# Designing an antibody Fv against CowN

The target is N(2)-fixation sustaining protein CowN: MECVKDRYVTFSNIDCYENAALVLDAMNELFELEPDSKNSLWINFMKKIPQNYREEFKKGDEFDTLYLVCANVFYIYDLFEDFEFEKGLEVLEQVELECC

The starting Fv, with each chain numbered sequentially: VH: QVQLVQSGAEVKKPGASVKVSCKGSGYNFAMYIIHWVRQAPGQRLEWIGEINPNDGDTKYNQKFKGRVTLTVDISASTAYMELSSLRSEDTAVYYCARALLRRIVGLPIWGQGTLVTVSS VL: DVVMTQSPLSLPVTPGEPASISCRSSQSLVDSKGYTYLNWYLQKPGQSPQLLIYGASRRLSGVPDRFSGSGSGTDFTLKISRVEAEDVGVYYCMQSLEDPFTFGQGTKVEIK

Predicted starting complex, target first:
Amino acid sequence: MECVKDRYVTFSNIDCYENAALVLDAMNELFELEPDSKNSLWINFMKKIPQNYREEFKKGDEFDTLYLVCANVFYIYDLFEDFEFEKGLEVLEQVELECC
Amino acid sequence: QVQLVQSGAEVKKPGASVKVSCKGSGYNFAMYIIHWVRQAPGQRLEWIGEINPNDGDTKYNQKFKGRVTLTVDISASTAYMELSSLRSEDTAVYYCARALLRRIVGLPIWGQGTLVTVSS
Amino acid sequence: DVVMTQSPLSLPVTPGEPASISCRSSQSLVDSKGYTYLNWYLQKPGQSPQLLIYGASRRLSGVPDRFSGSGSGTDFTLKISRVEAEDVGVYYCMQSLEDPFTFGQGTKVEIK
């Protein structure tokens, strides 16, 4: 059957800006649970992120939120691993797979 | 969209070499290791090796006894696998695959495969 | 090299019935942090493999929830709770703990 679905994971119809927002949600959740996790690197990172990152994806001359998440995937993994934040690891893996 | 697109099918004679290309798109090519895997007709998948595009570092399955060479061209976002001294048992579909940063995820992203046929 | 052994190698199933595939590794696939480096792939005819499950039990987004993985150490199982026609193909387990990455022999699932 030509219409039969050939693969379960197709990477189509993915909202990558929402996926980036889910990573930002997870980061902010960790920062609230563990204030010491928000070091100077993350303070500076979050300054580049629009406060309402589901409505505005770019702050001034900064790169957009998807670019910023993908460019920092390695460091965000370190953050989530250092604080054993499994929820964050799962979200970041999905974004990395689908959008980075 | 992250995508790996491989070069077309090849027909080779024993003793020749083949070079298969794998072009990555939709991502920062230098960030992610490219793996190579082959599958002979009716047989299991077999890992050939990997290359880190950032520094060119390679690791090879010893089974291939130095017959395989993995390279990258960063400016073309393309990885290459060259297999030399071909034998009929090298007839297989050759895949490239992209890992994620964590090894636990294995090989989630695959090229479409390149059939290499070695016959007299 | 880590040896991966699957059973059965052929698994004819009746549509709607469960299927179970076993994979054993010659050494533990668990690292010092407790992560397990066992993957399950499905290869349909004429296609590249597709990853279904990593970390022994973590299903990729888009993979139906009738697929589940379990096990730890050296003994792993993939289950399909109700097999559908689209589930036919060859299933492989793979370990990503050590180089070379190694695959099981494959289990051909087909409708009888």

All structures and binding effects described here are predicted by computation, and none is measured in a laboratory.

## CDR-H3 and the light-chain framework

Heavy-chain L100 rests against target E96 and L97, while heavy-chain I104 only grazes target E93. Does pairing L100→A with I104→T strengthen the binder's hold?

No, predicted binding stays roughly where it was. A100 just brushes target E96, and T104 remains peripheral. Heavy-chain R102 now lies against target E93, and the light-chain S61 backbone hydrogen-bonds to target Q94, perhaps offsetting the lost leucine contacts. The starting design stays.

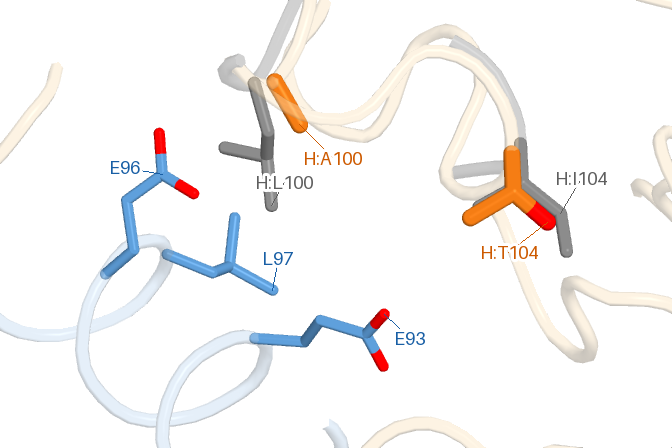
Heavy-chain L100→A and I104→T beside target E93, E96 and L97, with old side chains gray, new ones orange and target residues blue. Throughout, dashed lines are the polar contacts of just the one model drawn; some don't hold up in repeat predictions, and the text doesn't count them.

Light-chain Y54, in the framework, lies against target E93 and hydrogen-bonds to it. Is Y54→H better, worse or a tie?

Better, by prediction, and H54 is carried forward. The histidine makes only faint contact with E93, so the contacts do not explain the gain. A smaller polar ring may be easier to accommodate beside this glutamate.

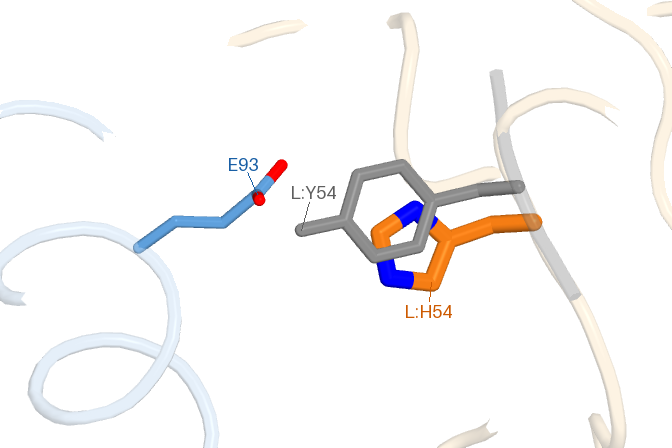
Light-chain Y54→H beside target E93.

## The heavy-chain loops along the target's helices

Heavy-chain N28 has no lasting target contact. Heavy-chain L101 touches target V73, F74 and E96, and its backbone hydrogen-bonds to E96. Does a variant with N28→F and L101→K bind less well than the best design so far?

No, it is predicted to bind better, and both mutations are kept. F28 settles against target Y67 and C70, nearby heavy-chain M31 reaches target A71, and K101 retains the backbone bond. Burying an aromatic ring on a new patch plausibly helps, but this step cannot divide the credit between the mutations.

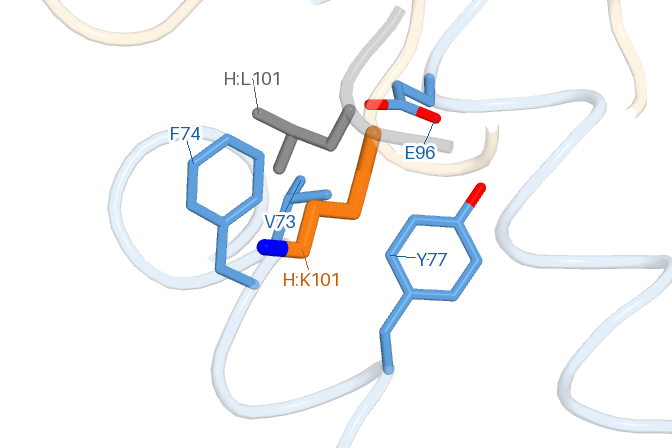
Heavy-chain L101→K beside target V73, F74, Y77 and E96.

Heavy-chain R98 hydrogen-bonds to the backbone of target C100. In the same loop, L100 contacts target E96 and L97, the K101 backbone bonds to target E96, and V105 skims target E93. Say we introduce R98→L, L100→Y, K101→A and V105→T: gain, loss or no real change?

A large predicted loss, and the variant is dropped. It cannot be placed reliably on the target, so its contacts are unknown. Removing positive charges beside an acidic surface is one possible cause.

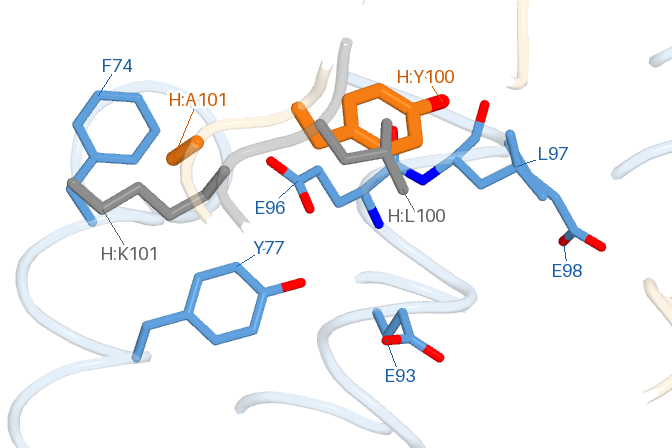
Heavy-chain L100→Y and K101→A, laid onto the earlier design's pose, with target F74, Y77, E93, E96, L97 and E98.

Now take heavy-chain L100→Y alone, replacing the leucine against target E96 and L97. We need a binder at least as good as the best design so far. Does this one clear that bar?

No, its predicted binding falls short, so leucine stays. Y100 touches target E93, E96 and L97 and hydrogen-bonds to the backbones of E93 and L97, while light-chain S61 gains contact with target Q94. Fitting the bulky ring and stripping water from its hydroxyl may cost more than these contacts return.

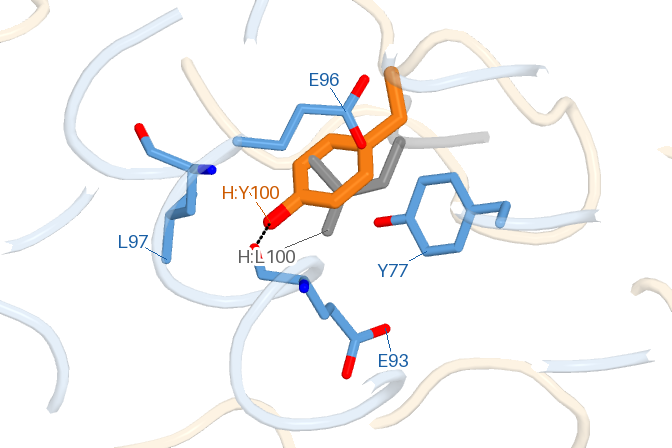
Heavy-chain L100→Y beside target Y77, E93, E96 and L97.

Heavy-chain R102 leans on target Y77 and forms salt bridges with target E81 and E93. Would R102→K, together with heavy-chain L100→G at the contact with target E96 and L97, strengthen the grip?

No, the modelled grip is far weaker, and the pair is discarded. No dependable bound arrangement emerges. Glycine may loosen the loop just as lysine alters its salt bridges, a combination this particular design may be unable to absorb.

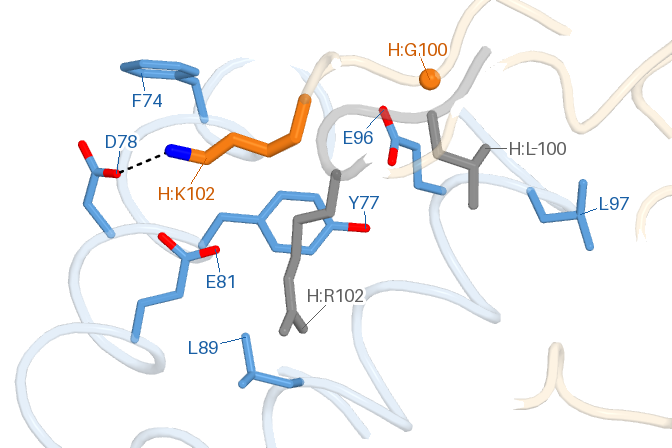
Heavy-chain R102→K and L100→G with target F74, Y77, D78, E81, L89, E96 and L97.

## The loops around CDR-H3

Light-chain S61, in CDR-L2, lightly brushes target V9 and Q94. Does S61→H strengthen the hold on the target?

No, computed binding is about the same, and serine stays. H61 rests against target Q94, and light-chain Q50 gains contact with target Y8. Touching a polar side chain such as glutamine may bury too little to matter.

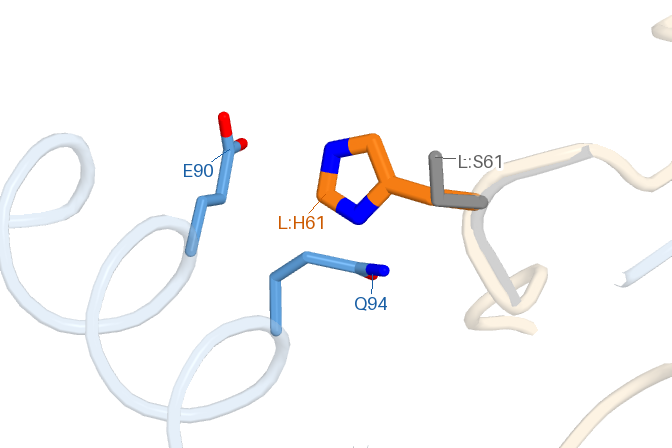
Light-chain S61→H near target E90 and Q94, with the old binder laid onto the new pose.

On the heavy chain, F28 touches target Y67 and C70, M31 touches target C70 and A71, D55 has no stable contact, and K101 bonds through its backbone to target E96. How would you tag the combination F28→N, M31→F, D55→N and K101→L: better, worse or tie?

Worse, by a wide predicted margin, so none is kept. N28 only grazes target C100, and neither F31 nor N55 holds a contact. L101 keeps the backbone bond and again touches target V73, F74 and E96. Losing the patch around target C70 is a likely cause, though no mutation is isolated.

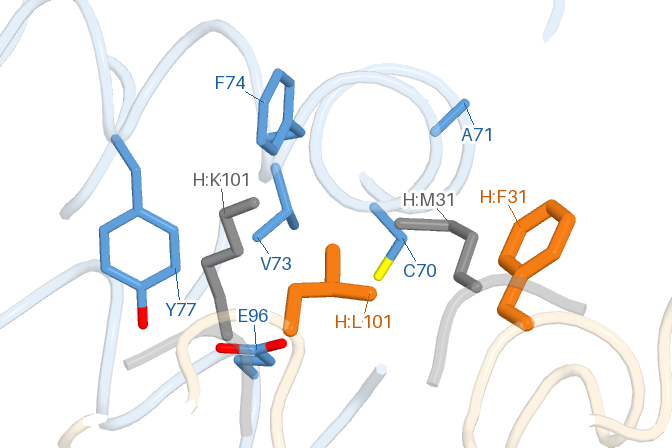
Heavy-chain K101→L and M31→F with target C70, A71, V73, F74, Y77 and E96.

Heavy-chain V105 scarcely reaches target E93, and light-chain Y35 has no persistent contact. Does a variant with V105→G and Y35→N bind less well than the best design so far?

Yes, it is predicted to bind far less well and is set aside. Neither new residue engages the target, and the contacts do not explain so large a drop. The old side chains might support the shapes of their loops.

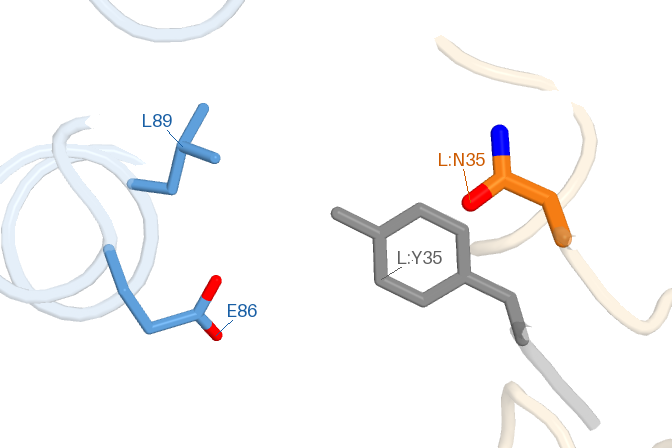
Light-chain Y35→N with target E86 and L89.

## Around the target's C-terminal end

Heavy-chain Y32 lies against target E96 and hydrogen-bonds to it. Suppose we make Y32→F, removing only the hydroxyl. Gain, loss or no real change?

A predicted loss, so tyrosine stays. F32 still touches target E96 and also meets target C100, while heavy-chain I109 reaches target F11. The hydrogen bond is gone, however, which suggests that E96 benefits more from a donor than from a nonpolar neighbor.

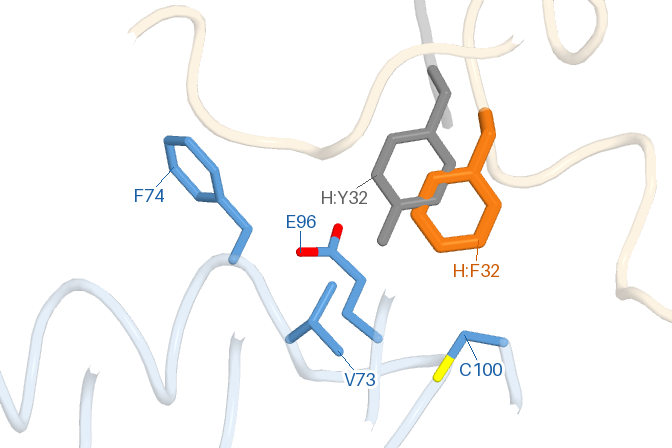
Heavy-chain Y32→F beside target V73, F74, E96 and C100.

Heavy-chain Y27 touches target C100, whose backbone bonds to heavy-chain R98. Heavy-chain L100 meets target E96 and L97, and light-chain H54 grazes target E93. Does a variant with heavy-chain Y27→W, R98→L and L100→D plus light-chain H54→D at least match the best design so far?

No, it falls far short in the prediction and is dropped. Its position on the target is too uncertain to assign contacts. Removing an arginine and adding aspartates near target E93 and E96 plausibly creates repulsion, although the larger tryptophan could also contribute.

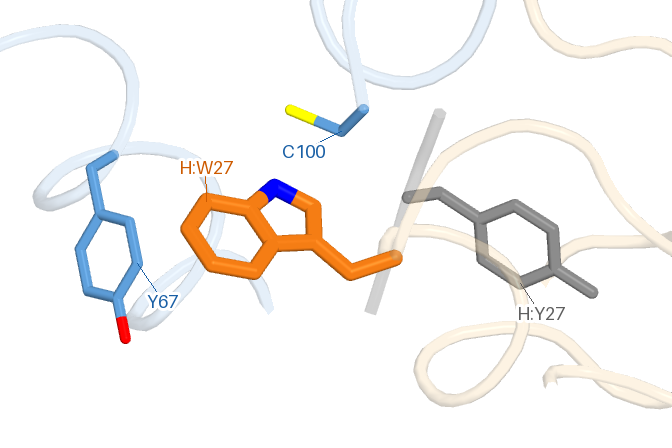
Heavy-chain Y27→W, laid onto the earlier design's pose, with target Y67 and C100.

Heavy-chain Y32 hydrogen-bonds to target E96, and heavy-chain P108 sits against target L97. Would Y32→H with P108→M tighten the grip?

No, the predicted grip weakens greatly, and neither is kept. There is no trustworthy model of the complex. The shorter histidine may miss E96, and replacing proline may disturb the base of CDR-H3, but these effects cannot be separated.

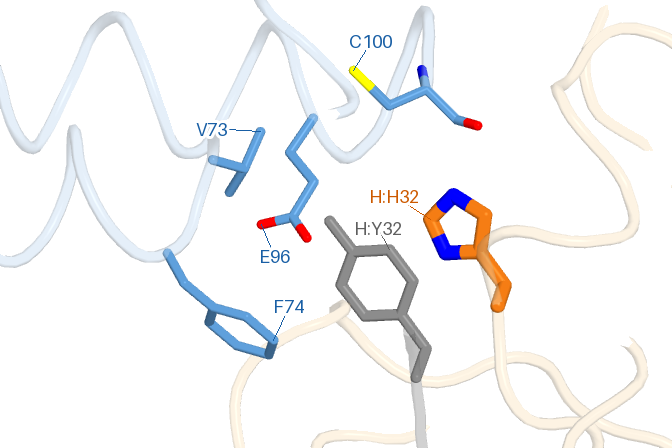
Heavy-chain Y32→H with target V73, F74, E96 and C100.

## The target helix bearing F74 and Y77

Heavy-chain K101 hydrogen-bonds through its backbone to target E96. Does K101→F strengthen the binder's hold?

No, predicted binding gets weaker, and lysine stays. F101 preserves the bond and lies against target V73, F74 and Y77, so the contacts alone do not explain the loss. A flexible, positive side chain may suit this acidic neighborhood better than a rigid ring.

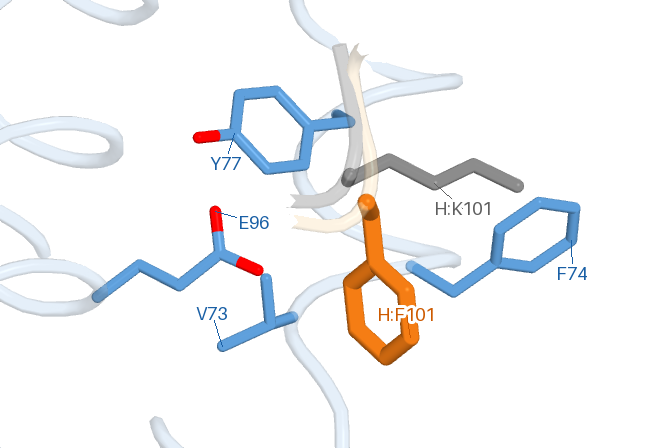
Heavy-chain K101→F beside target V73, F74, Y77 and E96.

Heavy-chain R102 touches target Y77 and pairs with target E81 and E93. Light-chain S61 brushes target V9 and Q94, while heavy-chain N54 and light-chain Y35 lack stable contacts. Is heavy-chain N54→G and R102→K with light-chain Y35→K and S61→H better, worse or a tie?

Better in predicted binding, and all four are carried forward. K102 lies along target F74 and Y77 and forms a salt bridge with target D78, while K35 takes up target E81. G54 stays clear of the target, and H61 only skims target V9 and E93. Heavy-chain F28 gains contact with target C100 as heavy-chain R98 loses its bond there. Sharing the acidic residues between both chains may help, though no single mutation can be credited.

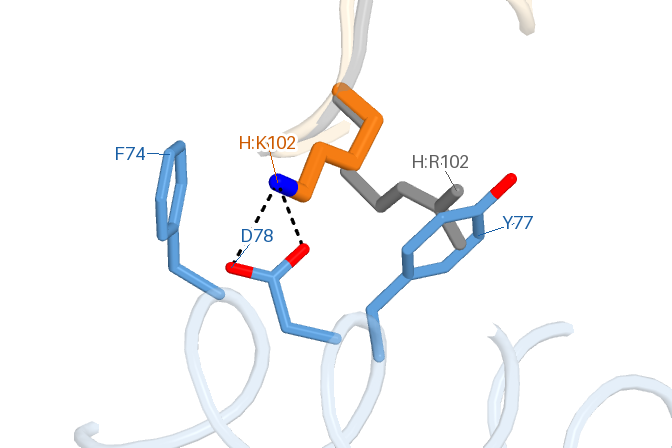
Heavy-chain R102→K beside target F74, Y77 and D78, with the old binder laid onto the new pose.

Heavy-chain K102 now engages target F74, Y77 and D78, and heavy-chain L100 still meets target E96 and L97. Does a variant with L100→A and K102→R bind less well than the best design so far?

No, it is expected to bind about as well, and the design is left unchanged. A100 hardly reaches target E96, while R102 touches target Y77 and bridges to E81 and E93 again. Heavy-chain R98 regains its bond to target C100, and heavy-chain K101 shifts from target F74 to E96. Light-chain K35 loses its close fit against target E81, but light-chain H61 meets target Q94. These exchanges appear to cancel.

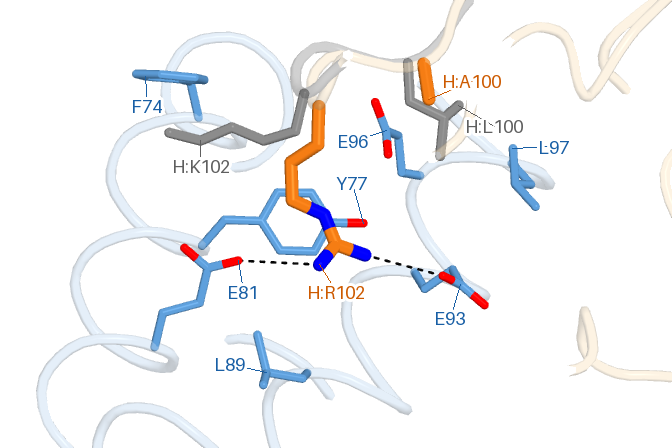
Heavy-chain K102→R and L100→A with target F74, Y77, E81, L89, E93, E96 and L97.

Start again with heavy-chain L100 against target E96 and L97, and heavy-chain K102 engaging target F74, Y77 and D78. Say we introduce L100→G and K102→V: gain, loss or no real change?

No real change is predicted, and neither is adopted. G100 only grazes target E96, and V102 keeps the aromatic contacts without the salt bridge. Light-chain H61 gains a backbone hydrogen bond to target E93 and contact with Q94, and light-chain Q50 meets target Y8. G100 was part of a large loss earlier, so its effect probably depends on its surroundings, perhaps including support from light-chain K35.

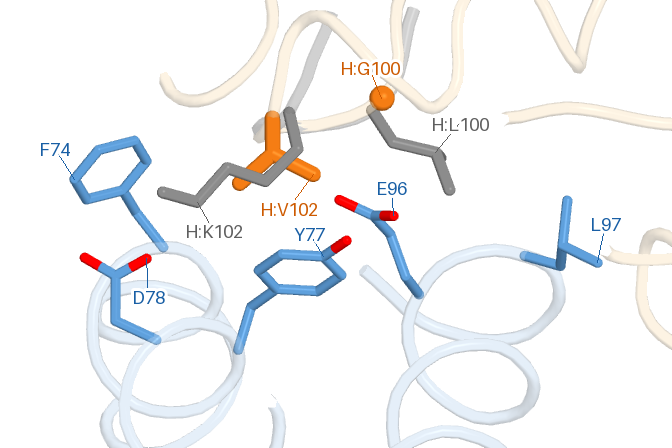
Heavy-chain K102→V and L100→G with target F74, Y77, D78, E96 and L97.

## The whole interface

The best design overall carries heavy-chain N28→F, N54→G, L101→K and R102→K, with light-chain Y35→K, Y54→H and S61→H. It is predicted to bind far better than the start, through a confidently modelled interface.

Its sequence is: VH: QVQLVQSGAEVKKPGASVKVSCKGSGYFFAMYIIHWVRQAPGQRLEWIGEINPGDGDTKYNQKFKGRVTLTVDISASTAYMELSSLRSEDTAVYYCARALKKRIVGLPIWGQGTLVTVSS VL: DVVMTQSPLSLPVTPGEPASISCRSSQSLVDSKGKTYLNWYLQKPGQSPQLLIHGASRRLHGVPDRFSGSGSGTDFTLKISRVEAEDVGVYYCMQSLEDPFTFGQGTKVEIK

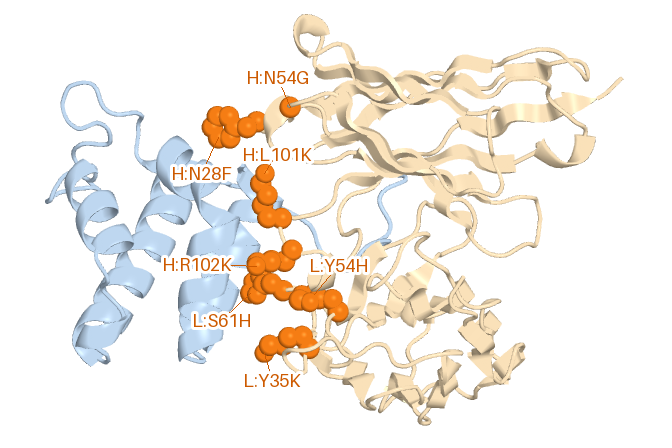
The final complex, with the target pale blue, the binder pale orange and side chains that differ from the start as orange spheres.

The predictions favor hydrophobic residues at heavy-chain 28 and 31 against target Y67, C70 and A71. At target E96, they favor hydrogen bonds from the heavy-chain Y32 hydroxyl and the K101 backbone, while heavy-chain L100, P108 and I109 cover target L97. Beside target E93, histidine is preferred to tyrosine at light-chain 54.

Along the acidic helix, the favored arrangement has lysines at heavy-chain 101 and 102 covering target V73, F74 and Y77, with K102 reaching target D78 and light-chain K35 reaching target E81. In this setting, heavy-chain 100 and 102 also tolerate alanine with arginine, or glycine with valine. Light-chain framework residues, including L42, L52, P64, F67 and D87, surround target Y8 in both the starting and final models, although no step tests them.

The predictions argue against tyrosine at heavy-chain 100 and phenylalanine at heavy-chain 32 or 101, even though each adds contacts. They also disfavor combinations that abandon the patch around target C70, replace heavy-chain R98 with leucine, or put acidic side chains near target E93 and E96.